User: The target is a bacterial TolC family protein.

Target sequence: LGYERSKLNKINAEITKQQTDINLQQNIYQSYTNAKAALLRFNASNKSVEASQKAYDFAAKRYEAGLSNTLDLITNQNNLLRTKLDRLNNQFDYIFRIKLLEFYKGQGIKL

Starting binder: SFAAELRAILDDALDDLSDSDDNEEELDREYDEAQEQFQELLEYYLSNGGDVDDVDDALEELQ

Expert: All structures and binding effects here are computed predictions, not measurements.

User: The first variant has L10Y and Y31F. Binder L10 touches target F92 and F96, while Y31 hydrogen-bonds to target D93 and lies against F96 and R97. What happens?

Expert: Predicted binding is reduced. Y10 trades target F92 for I95 and K99, and F31 reaches L100 but has no hydroxyl for D93. Either swap could be responsible, and the starting binder remains the template.

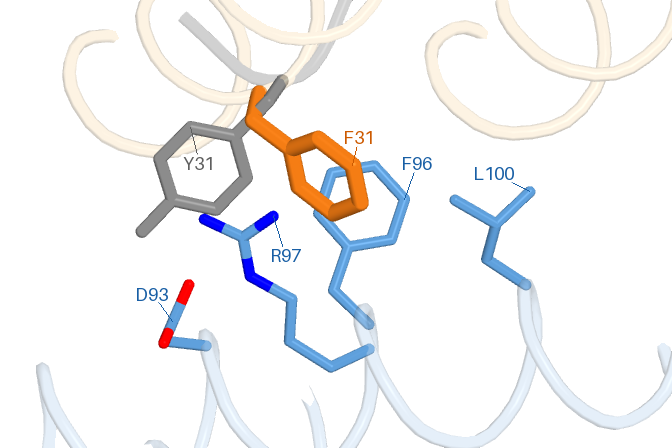
Y31F beside target D93, F96, R97 and L100, with the old side chain gray, the new one orange and target residues blue. The close-ups each come from a single predicted structure, whose polar contacts are dashed; the description keeps to bonds found in a majority of the models.

User: What about Y31F with L42D, replacing a leucine that rests on target L88?

Expert: It ranks far lower, with no reliable binding pose. Besides giving up the hydroxyl, it puts a charge where leucine met a nonpolar surface, which is probably costly.

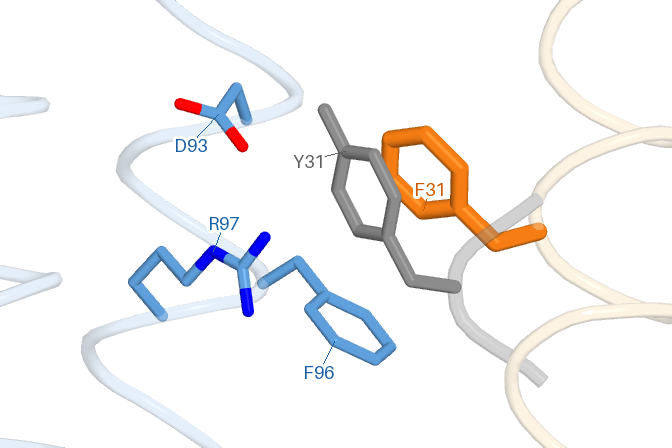
Y31F overlaid on the template's pose, near target D93, F96 and R97.

User: And S18T with L46N? S18 touches target F103, and L46 grazes target L85.

Expert: The predicted effect is strongly negative, and the binder's placement is uncertain. Threonine's branch may crowd F103, or asparagine may weaken the binder's helix.

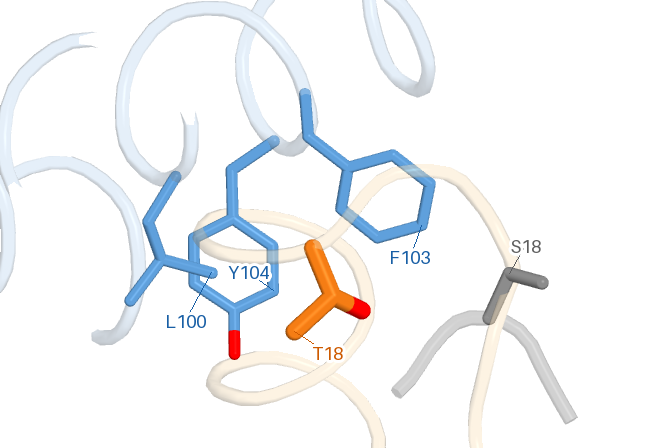
S18T overlaid on the template's pose, near target L100, F103 and Y104.

User: Next is I9K, at a residue that only brushes target F92, with Y31R, at the partner of target D93.

Expert: Predicted binding is sharply reduced, and no convincing pose emerges. Arginine could in principle pair with D93, but target R97 may repel it.

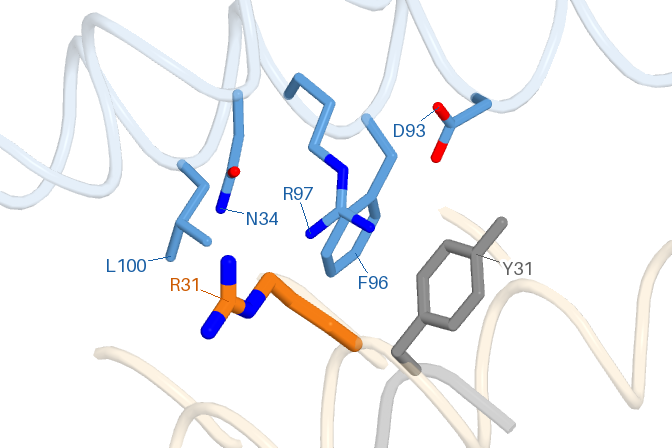
Y31R among target D93, F96, R97 and L100.

User: How do L27F and L59W fare? L27 meets target L100, and L59 sits against target L88, Q91, F92 and I95.

Expert: The variant ranks lower. F27 adds target F96 and R97, and W59 keeps its neighbors and hydrogen-bonds to Q91. However, binder Y31 loses R97 and Q63 loses I95, so the larger rings may displace useful packing.

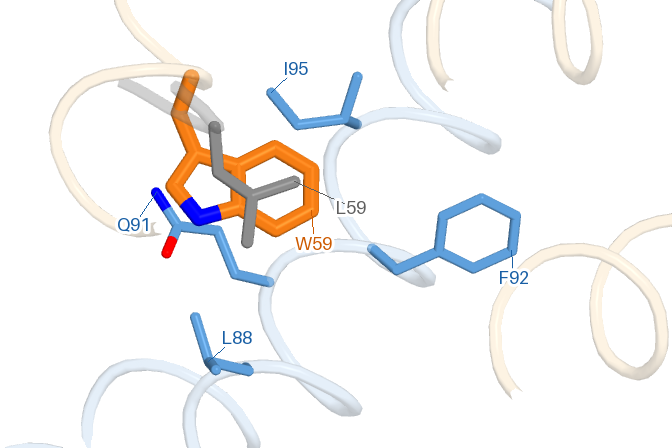
L59W beside target L88, Q91, F92 and I95.

User: What if L42E and L59Y replace two leucines touching target L88?

Expert: The modelled interface deteriorates badly, leaving no trustworthy pose. As with aspartate, a charge at 42 probably suits L88 poorly, though tyrosine's bulk may contribute.

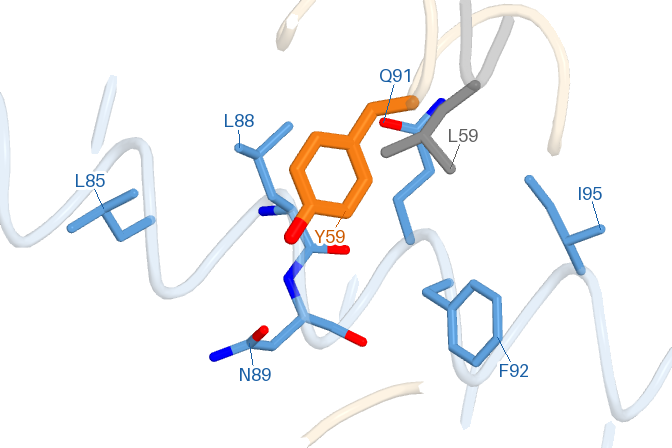
L59Y overlaid on the template's pose, near target L88, Q91, F92 and I95.

User: And E24M alone? E24 has no consistent contact with the target.

Expert: It is predicted to be very harmful, and the binder finds no dependable placement. The contacts do not explain why.

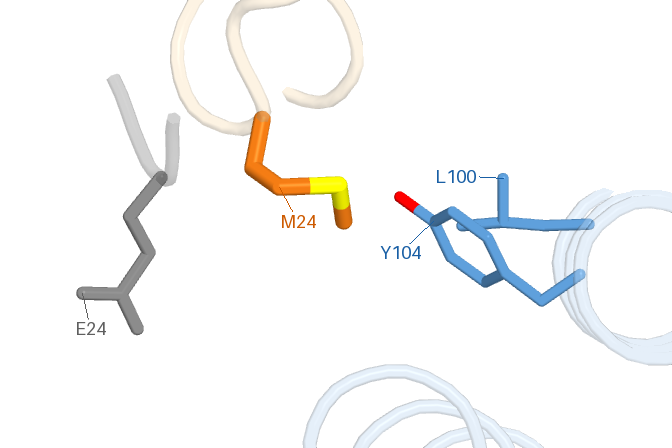
E24M overlaid on the template's pose, near target L100 and Y104.

User: Now L14M and V52I. L14 touches target K99 and L100, and V52 touches target K84 and L88.

Expert: Predicted binding is improved, and this becomes the template. Both keep their partners, while M14 adds target F96 and F103 and I52 adds L85. Slightly longer nonpolar side chains seem to fill the surface better, though neither swap can be credited separately.

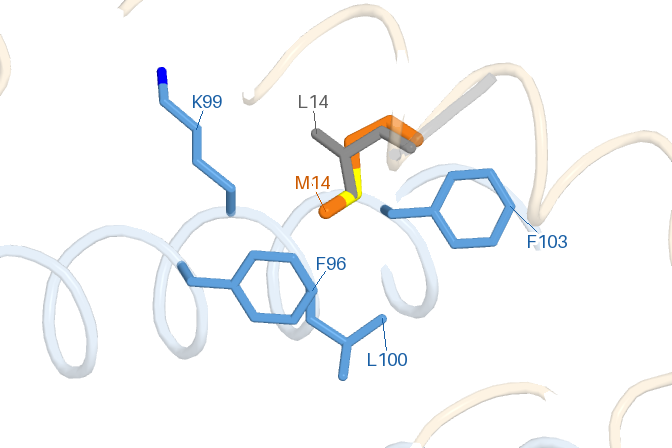
L14M among target F96, K99, L100 and F103.

User: What do Q35V and L62A do? Q35 lies on target F92, and L62 now just skims target I95.

Expert: Predicted binding is essentially unchanged, so the template stays. V35 still meets F92 and A62 nestles against I95, suggesting that neither site needs a long side chain.

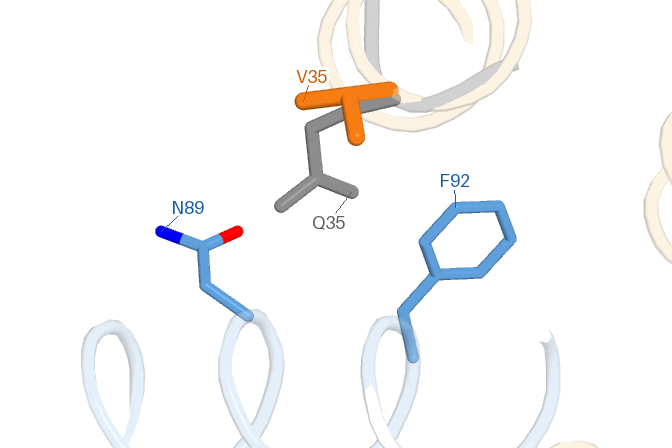
Q35V beside target N89 and F92.

User: And L10F with V55Q? L10 covers target F92 and F96, and V55 contacts target L88.

Expert: This ranks much lower. The binder docks differently, with F10 on target L88, N89 and F92, and Q55 touching Q77 and hydrogen-bonding to N78. Added bulk at 10 or polarity at 55 may disfavor the original arrangement.

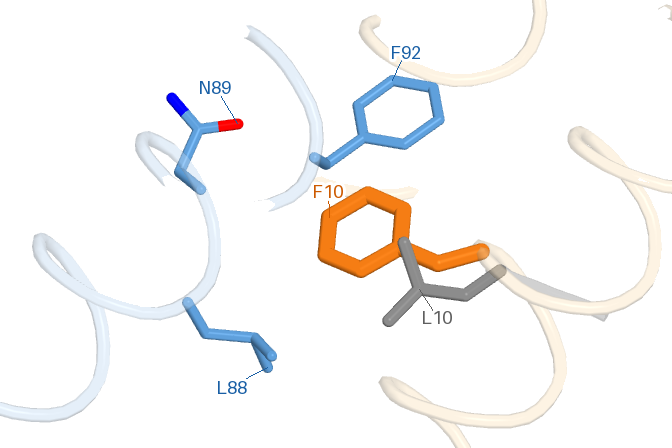
L10F near target L88, N89 and F92, with the template overlaid on the new pose.

User: Next come Y31R and F38Y. Y31 bonds to target D93, and F38 rests on target L88 and F92.

Expert: The predicted effect is negative. The pose shifts, and Y38 trades target L88 for N89. R31 stays on F96 but loses D93 and sits close to the positive R97, so repulsion is a plausible contributor.

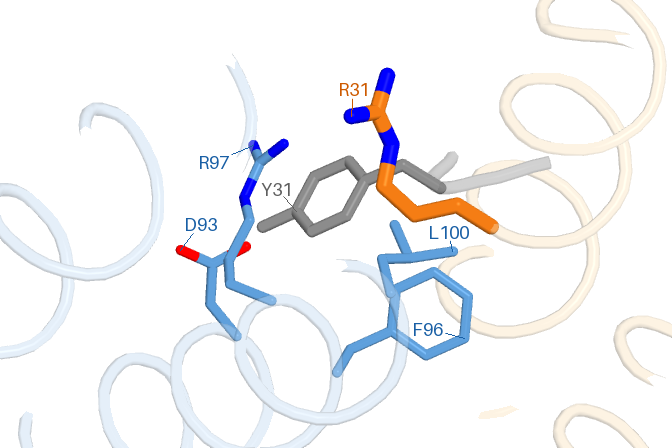
Y31R beside target D93, F96, R97 and L100.

User: What about L42F and L59R? Both leucines touch target L88, and L59 also meets Q91 and I95.

Expert: Predicted binding is greatly reduced. The binder adopts another pose, where F42 only grazes target L85 and R59 hardly reaches N89. A bulky ring and a long, charged side chain probably fit the leucines' sites poorly.

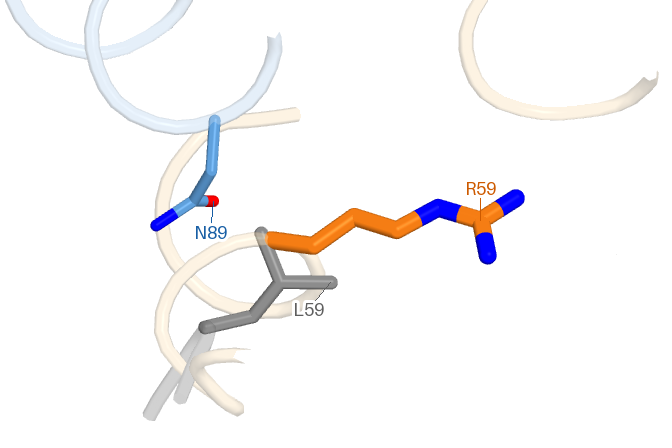
L59R near target N89, with the template overlaid on the new pose.

User: How about S18A and Q35N, at residues touching target F103 and F92 respectively?

Expert: The variant ranks higher and is the new template. Both contacts persist, so the contacts offer little explanation. Alanine is small, nonpolar and helix-friendly, which may suit the spot beside F103, but asparagine could also matter.

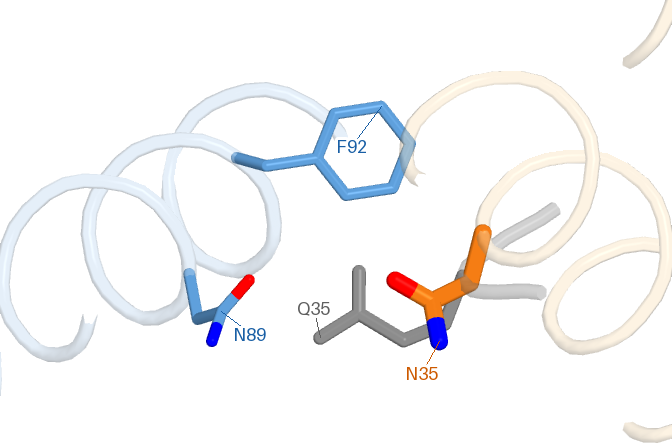
Q35N beside target N89 and F92.

User: And L6V alone, where leucine leans on target F92?

Expert: It is predicted to be helpful and joins the template. V6 still touches F92, while binder N35 loses F92 and L59 loses L88. The smaller residue may let the helices settle better, but the contacts show no clear cause.

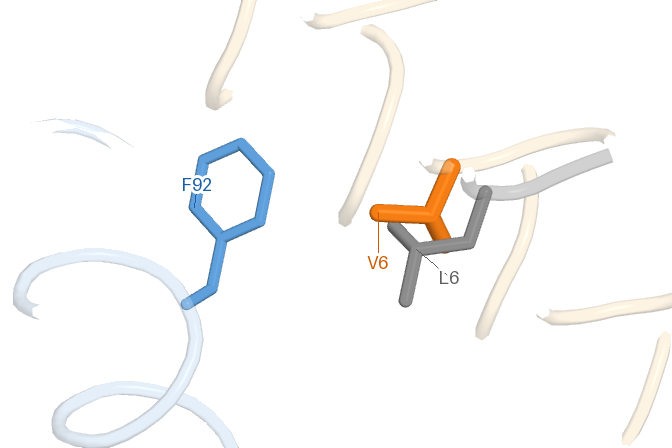
L6V beside target F92.

User: Now D22L and L59S. D22, in a loop, hydrogen-bonds to target N27, and L59 lies against target Q91 and I95.

Expert: The modelled interface deteriorates. L22 exchanges its hydrogen bond for contact with target F103 and Y104. S59 hydrogen-bonds to Q91 but leaves I95, and binder D53 loses its salt bridge to target K84. Serine may be too small and polar to stand in for leucine.

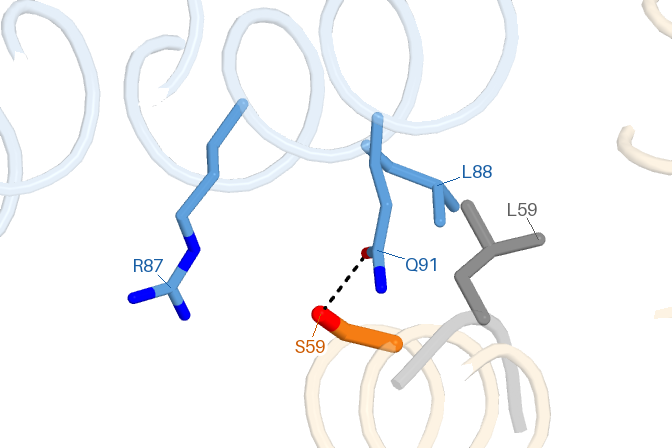
L59S near target R87, L88 and Q91, with the template overlaid on the new pose.

User: What does L10Y do by itself, replacing the leucine on target F92 and F96?

Expert: The variant ranks far lower. Y10 keeps F96 but moves from F92 to K99. Binder V6 also loses F92, M14 loses L100, and D11 loses its salt bridge to K99. The ring probably pushes the first helix out of position.

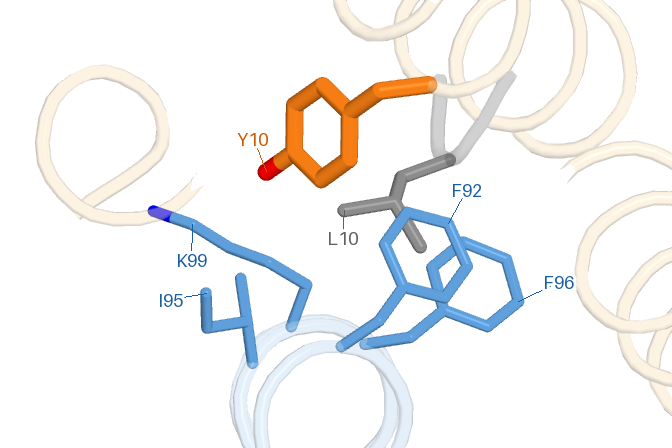
L10Y among target F92, I95, F96 and K99.

User: And D22G, at the aspartate bonded to target N27?

Expert: It is predicted to be harmless but brings no clear gain, so the template stays. G22 loses the bond and only brushes target Y104. That bond seems dispensable, which points to the leucine at 22 or serine at 59 as the earlier problem.

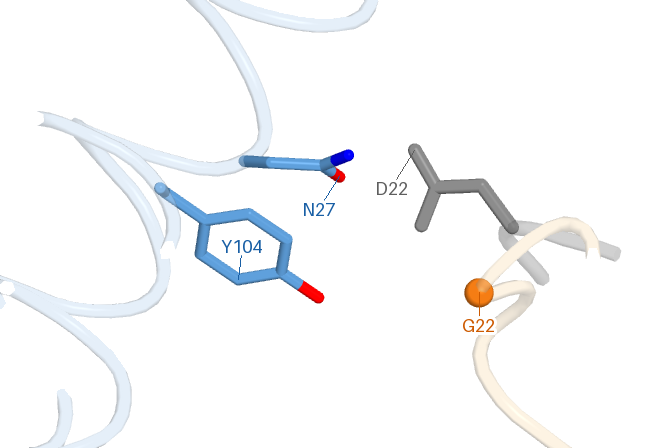
D22G near target N27 and Y104.

User: Which design is best overall?

Expert: The template carrying L6V, L14M, S18A, Q35N and V52I ranks far higher than the start, with a confidently predicted interface.

Final binder: SFAAEVRAILDDAMDDLADSDDNEEELDREYDEANEQFQELLEYYLSNGGDIDDVDDALEELQ

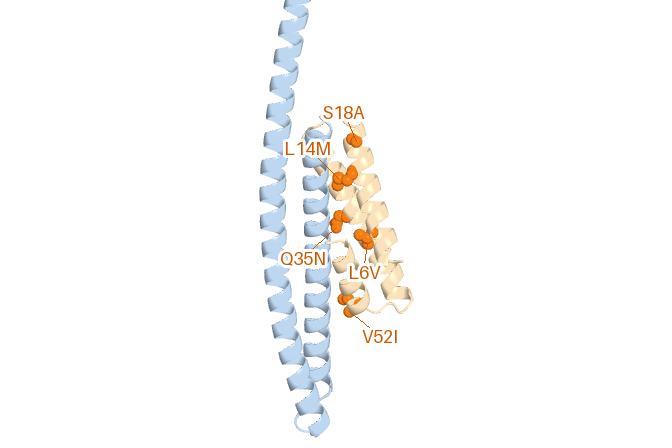
The final complex, with the target pale blue, the binder pale orange and side chains that differ from the start as orange spheres.

User: What does this target want from a binder?

Expert: The predictions favor mostly nonpolar side chains of moderate size along the target's helical face from L85 to F103. On the binder's first helix, that means valine at 6 and leucine at 10 against target F92, methionine at 14 across F96, K99, L100 and F103, and alanine at 18 beside F103. Binder L42, I52 and V55 cover target L88, L59 covers I95, and F38 rests on F92.

Binder Y31 supplies both a ring for target F96 and a hydroxyl for D93. Along the edges, binder D11, D53 and D56 pair with target K99, K84 and R87, while positions 22, 35 and 62 appear more tolerant.

The predictions disfavor aromatic rings at 10, most clearly tyrosine, as well as arginine at 31, acids at 42, and bulky or polar replacements at 59, though most of this evidence comes from paired swaps. They also favor keeping E24, despite its lack of steady contacts.